A nanobody against a gamma carbonic anhydrase family protein

Let's begin with a tyrosine. It sits on a loop of our target, and it is the only aromatic side chain in a site otherwise made of aliphatic patches, small polar residues and a little charge. The target is a gamma carbonic anhydrase family protein from Pseudomonadota, possibly just one domain of it, and the binder is a nanobody. Every structure here, and every shift in binding, is a computed prediction that no measurement has confirmed.

Here is the target: ENAVLHSDAGIEMHIGDYVTIGHQAMLHGCTIGDNSLIGIQAIILNNAVIGKNCIIGANALIPEGKVIPDNSVVMGSPGKVIKTLD

And here is the starting nanobody: EVQLVESGGGLVQPGGSLRLSCAASGSIFNVLLMAWYRQAPGKGRELVAGIASDGSTDYADSVKGRFTISRDNAKNTLYLQMNSLRPEDTAVYYCAFVLRDSSGRGLHEYWGQGTLVTVSS

Predicted complex (target, then binder):
Amino acid sequence: ENAVLHSDAGIEMHIGDYVTIGHQAMLHGCTIGDNSLIGIQAIILNNAVIGKNCIIGANALIPEGKVIPDNSVVMGSPGKVIKTLD
Amino acid sequence: EVQLVESGGGLVQPGGSLRLSCAASGSIFNVLLMAWYRQAPGKGRELVAGIASDGSTDYADSVKGRFTISRDNAKNTLYLQMNSLRPEDTAVYYCAFVLRDSSGRGLHEYWGQGTLVTVSS
């Protein structure tokens, strides 16, 4: 176990296939699409949706309800999409 | 496997400059993201700057205008030019690479061991 997973009552967490979750990442009731990487100590808050093939940089913060499109590279706190992968 | 080695740290006076390097070696297939992070004594690790495979960059607000991230694709080397250094920039600086493995499917995050930068009168 290399991350903190937390879900509030009534909020589901869905993690796709081939997802890499870095050490001490904190995930709250979020959805993470297939083939995405969640960097070390990143924080993903309730109802955030991370698309497929995304890179969430180390220490990034993804606010509640934020939707990150497929194929995105996100960095910073709060997280900002800096590039679309292809 | 992939190894990252940082260099270029040292002691410098406020207002000074340093250039950090991060050399990657090993089975480097497809580098998607490279970044510099730092950790000051007693603090958590924080993003300094990042550069994606297309050259897109992002900087922490605290370093904008003073630090420049760059890469040399032929050498798989990441750089950080640090100008107008301040005491609060004192930290161990780490590089990180995110790359796709040789299977073309998995994503992996690699970190260096860090290089110390001390900014002090």

Residues are numbered straight along each chain, with no antibody scheme. Our tyrosine is target Y18, and the binder's R105, in CDR3, lies against it. The rest of CDR3 reaches target loop residues T20, L37, I40 and I55. CDR1 meets target I55, V73 and M75, CDR2 meets target K80, I82 and K83, and the framework joins in around target A58. Each mutant is made from, and compared with, the best design so far, which we'll call the incumbent.

We start with L33F in CDR1, S53G in CDR2 and L107Q in CDR3. Following these changes, the binder is predicted to bind far more weakly. It finds no reliable placement, so we have only the old contacts to reason from. Binder L33 rests on target V73 and M75, S53 grazes target K83, and L107 lies against target L37. A larger ring or a polar amide might upset those greasy contacts, but we can't single out a culprit.

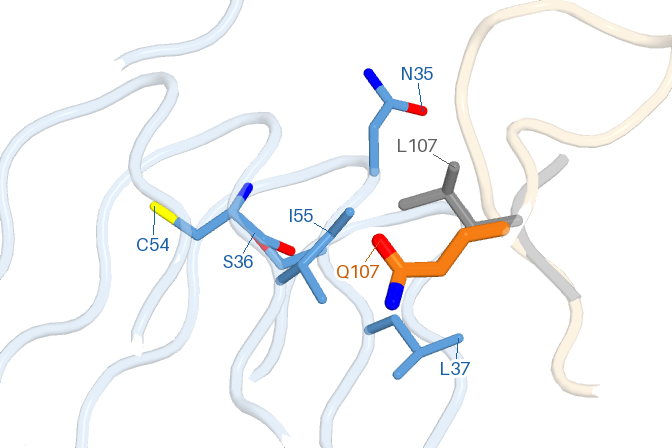
L107Q is laid onto the earlier pose near target L37 and I55, with the old side chain gray, the new one orange and target residues blue. In every panel, a dashed line is a polar contact in that particular model; some don't hold up in repeat predictions, and the text doesn't count them.

Next come G50H and D58L in CDR2, with V98I in CDR3. The modeling suggests that they loosen binding greatly, leaving the pose uncertain. Binder G50 only brushes target M75, and histidine adds a polar ring there. Leucine cannot keep the salt bridge from binder D58 to target K80, and isoleucine enlarges the side chain facing target I55. Any of these could be responsible.

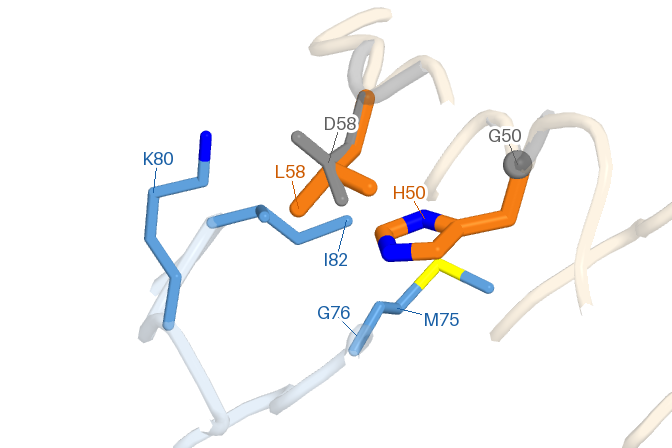
D58L and G50H are laid onto the earlier pose, with target M75, K80 and I82.

Now take S53P by itself. Predicted binding, given this change, drops steeply, and no dependable complex emerges. The binder's serine hardly reaches target K83, so lost contact explains little. Proline restricts the backbone and removes its amide hydrogen, which may distort CDR2 between A52 and D54, both of which do engage that lysine.

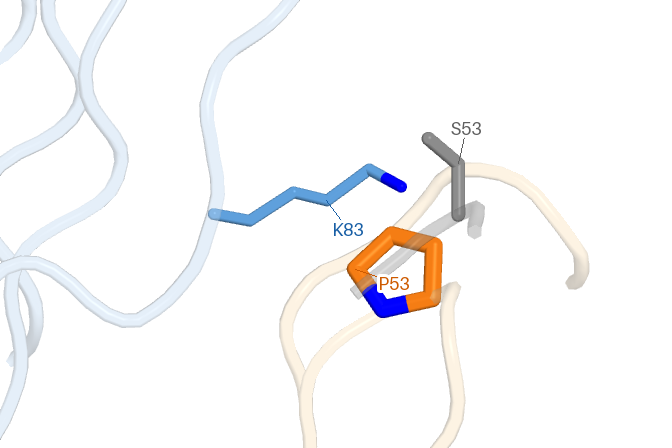
S53P is shown beside target K83.

If you make G106M in CDR3, predicted binding goes up. The glycine has no lasting contact, whereas methionine lays its flexible, nonpolar chain against the ring of target Y18. Its neighbors gain too: binder R100 forms a hydrogen bond to target N53, and the backbone of binder R105 forms one to target N35. The new side chain may be helping the whole loop settle. This mutant becomes the incumbent.

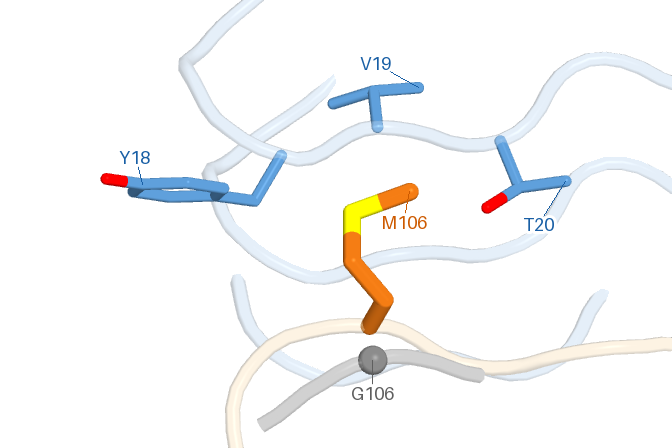
G106M is shown with target Y18, V19 and T20.

Following S53Y in CDR2, with V98L and L107M in CDR3, the binder is expected to bind much more weakly. No convincing pose remains. Tyrosine puts a large ring in place of a small serine, while the other changes reshape binder side chains that both touch target I55. Crowding is plausible, but this mutant can't tell us where.

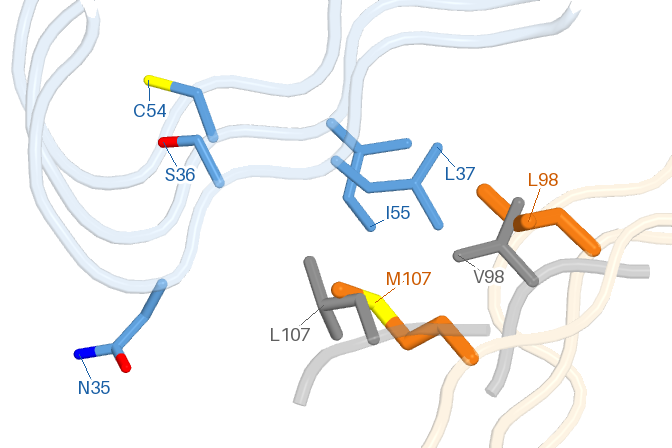
L107M and V98L are shown with target S36, L37 and I55.

Consider M34K in CDR1. The modeled complex suggests that it leaves binding about where it is. Neither methionine nor lysine makes steady contact with the target, which fits. A backbone hydrogen bond from binder R45 to target N59 appears elsewhere, without evident benefit, and we keep the methionine.

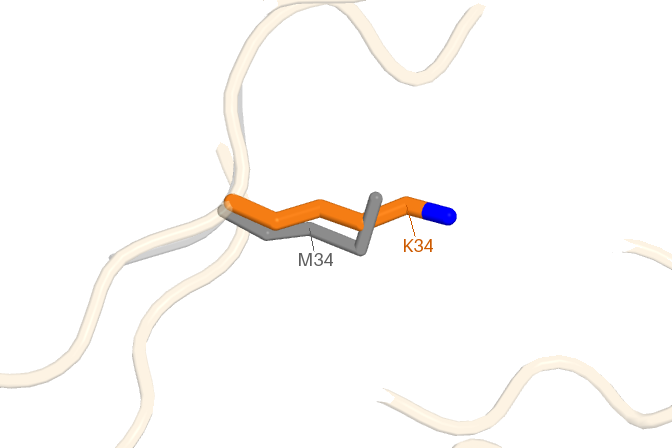
M34K is shown with no target residue near enough to draw.

Here are V98N, R100I and R105G, all in CDR3. Computed binding, given this set, falls sharply, and the binder's position becomes doubtful. Asparagine brings an amide up to nonpolar target I55. Isoleucine cannot make the hydrogen bond from binder R100 to target N53, and glycine removes the side chain that lies on target Y18 and hydrogen-bonds to it. These possible costs can't be separated.

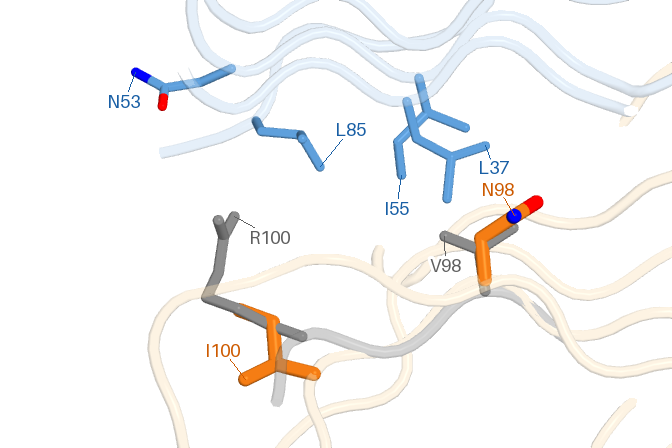
V98N and R100I are shown with target L37, N53 and I55.

If you make R105E alone, reversing the charge, predicted binding essentially stays put. Like arginine, glutamate lies along target Y18 and hydrogen-bonds to it, and the backbone bond to target N35 survives. Both side chains have a nonpolar stem and a polar tip, so the sign of the charge seems unimportant here. The incumbent keeps its arginine.

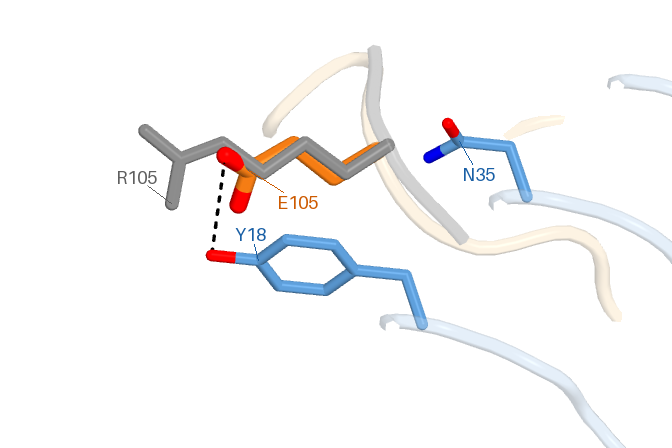
R105E is shown with target Y18 and N35.

Following S56G in CDR2, with V98I and M106L in CDR3, the binder is predicted to bind far more weakly, without a trustworthy pose. In the incumbent, binder S56 skims target I82, V98 meets target I55 and M106 covers target Y18. Glycine could slacken CDR2, and the branched replacements could fit poorly. V98I has appeared in a large loss before, but again it has company.

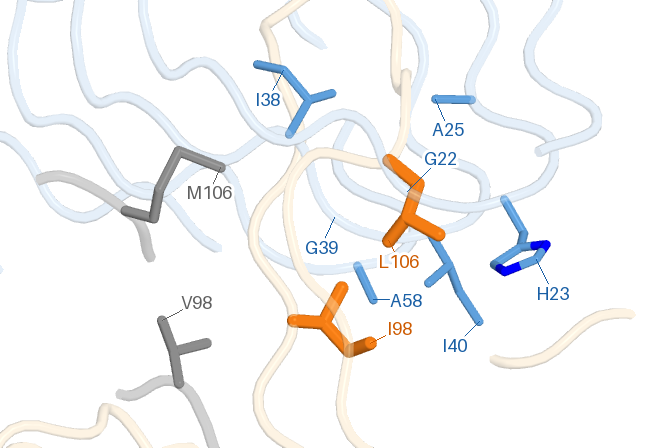
M106L and V98I are laid onto the earlier pose, with target residues including G39, I40 and A58.

Now we combine A35G in CDR1 with R105T and L107F in CDR3. The modeled complex suggests that binding scarcely changes. Glycine gives up a faint touch on target M75, and threonine loses the contacts with target Y18 and only grazes target N35. Phenylalanine spreads over target L37, N53, I55 and L85, though the backbone bond from binder 107 to target T20 goes. Binder L32 also leaves target L85, and binder D58 leaves target I82. Gains and losses may cancel, and we carry nothing forward.

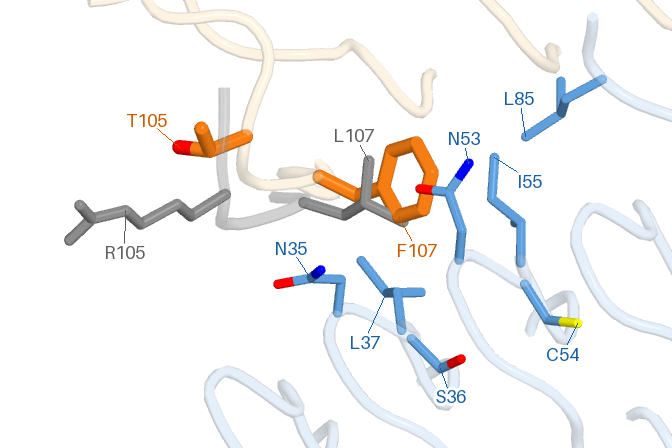
L107F and R105T are shown with target N35, L37, N53, I55 and L85.

Take E109N, in CDR3. Predicted binding, given this single change, drops a long way, and the complex is no longer well defined. The binder's glutamate hydrogen-bonds to the backbone of target I40. Asparagine is shorter by a carbon and uncharged, so it may lack the reach or the accepting strength to do the same.

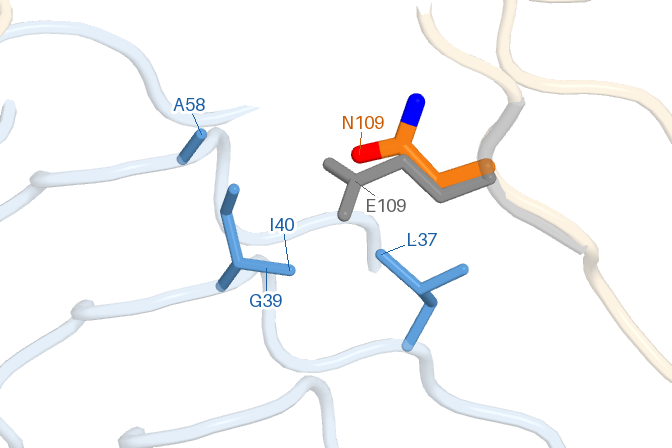
E109N is shown with target L37, G39, I40 and A58.

If you make L107M on its own, computed binding goes up. Methionine keeps the backbone bond to target T20 and the contacts with target L37 and I55, and it trades target S36 for N53 and C54. Its unbranched chain probably follows this surface better than leucine does. Elsewhere, binder L32 slips off target L85, and binder K64 is no longer near the like charge of target K80. This is our new incumbent, and it suggests that the earlier loss involving L107M owed more to S53Y or V98L.

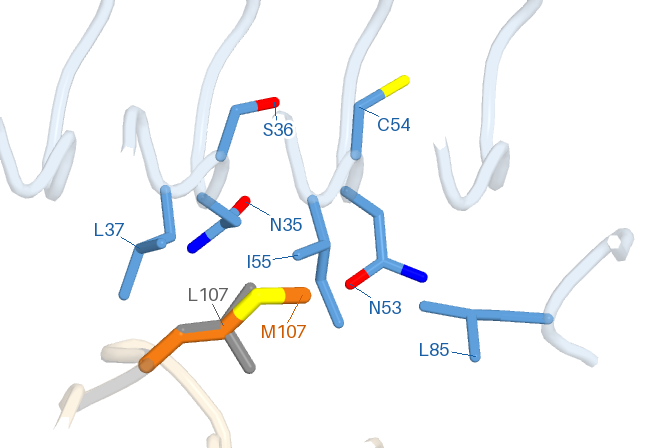
L107M is shown with target L37, N53, C54 and I55.

Following G50F in CDR2, the binder is expected to bind about as strongly as before. Where glycine just brushes target M75, the ring leans on target I82, and binder E109 picks up target L37. But binder D58 comes away from target I82, binder D54 lies less closely against target K83, and binder L33 leaves target V73. It looks like an even trade, and the incumbent stands.

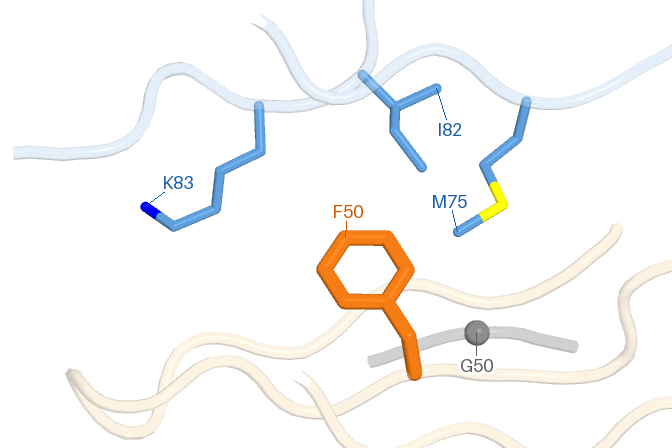
G50F is shown with target M75, I82 and K83.

Let's turn to R100P in CDR3. The modeled complex suggests that it loosens binding. Arginine's hydrogen bond to target N53 disappears, proline makes no steady contact in return, and binder M107 loses touch with target C54. Both the missing bond and a stiffer loop could contribute, so the arginine stays.

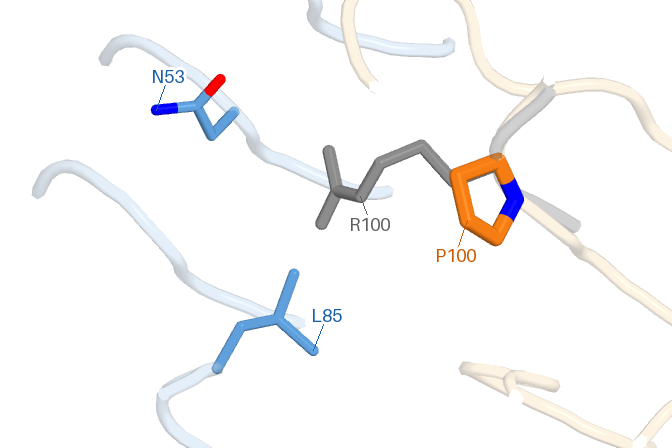
R100P is shown with target N53 and L85.

Then there is M107W. Predicted binding, given this change, drops heavily, with no credible pose to inspect. The binder's methionine nestles among target L37, N53, C54 and I55. Phenylalanine was accommodated here alongside other changes, so tryptophan's larger double ring may simply exceed the room available.

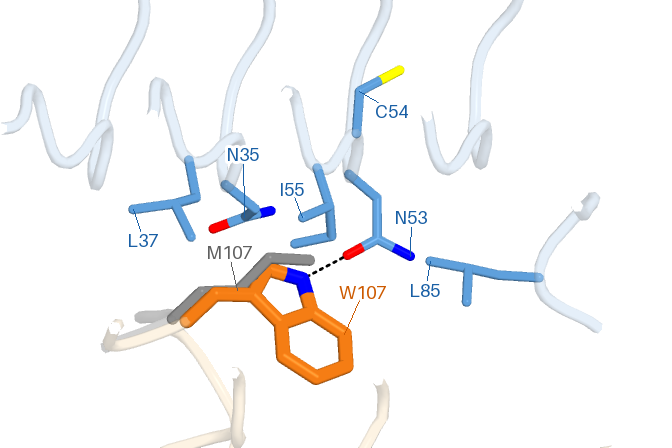
M107W is shown with target L37, N53, C54 and I55.

If you make G50F in CDR2 together with V98T and M106Q in CDR3, predicted binding goes up. The phenylalanine now contacts both I82 and K83 of the target. Threonine, shaped much like valine, stays against target I55. Glutamine still lies on target Y18, and it adds a hydrogen bond to target T20. Around them, binder Y37 gains target M75, binder R45 gains target I40, and binder S56 hydrogen-bonds to target K83, while binder L33 leaves target V73 and M75. Since G50F alone was neutral, the gain probably involves the CDR3 changes, but neither is isolated. We keep all three.

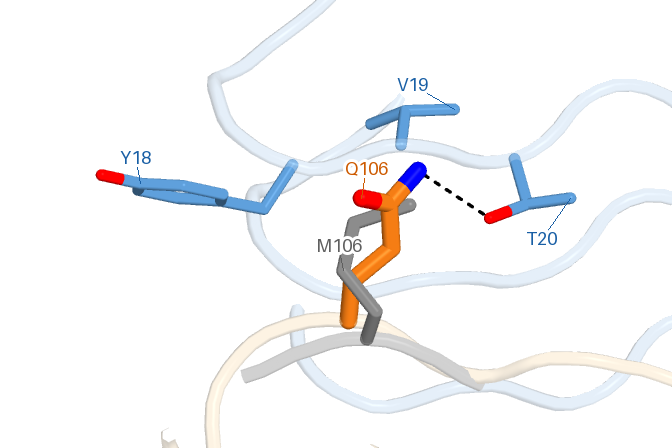
M106Q is shown with target Y18, V19 and T20.

That incumbent is the best design overall, differing from the start by G50F, V98T, G106Q and L107M. It is predicted to bind far more strongly than the starting nanobody, although confidence in its modeled interface is only moderate.

Here is its sequence: EVQLVESGGGLVQPGGSLRLSCAASGSIFNVLLMAWYRQAPGKGRELVAFIASDGSTDYADSVKGRFTISRDNAKNTLYLQMNSLRPEDTAVYYCAFTLRDSSGRQMHEYWGQGTLVTVSS

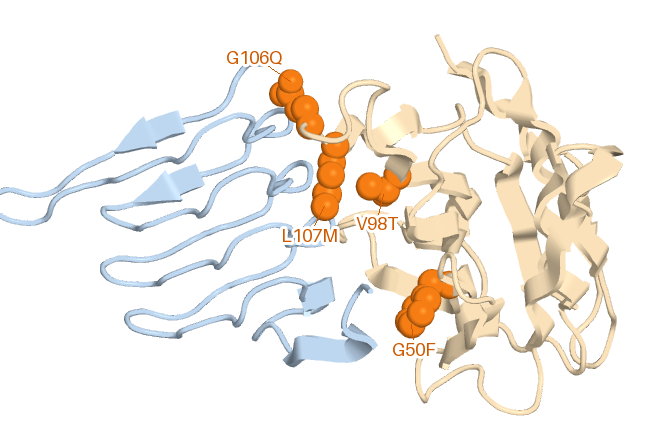
The whole final complex is shown with the target pale blue, the binder pale orange and the changed side chains as orange spheres.

So what does this target want? The predictions favor a CDR3 that fits closely along its loops. At binder 107 they favor flexible, nonpolar methionine against target L37, N53, C54 and I55. At binder 106 they favor a long, unbranched side chain on target Y18, with glutamine also bonding to target T20. They favor keeping binder R100 for target N53, and keeping binder E109, even though its bond to target I40 is absent from the final model. Binder 105 accepts either charge. At binder 98, valine or threonine suits target I55; larger residues appear only in weakened mutants, always with other changes.

Across the rest of the site, the favored design sets binder F50 against target I82 and K83, pairs binder D54 with that lysine, and covers target I40, A58 and M75 with the framework's Y37, R45, L47 and W111. What the predictions most clearly advise against in the binder is proline at 53 or 100, tryptophan at 107, and asparagine in place of the glutamate at 109.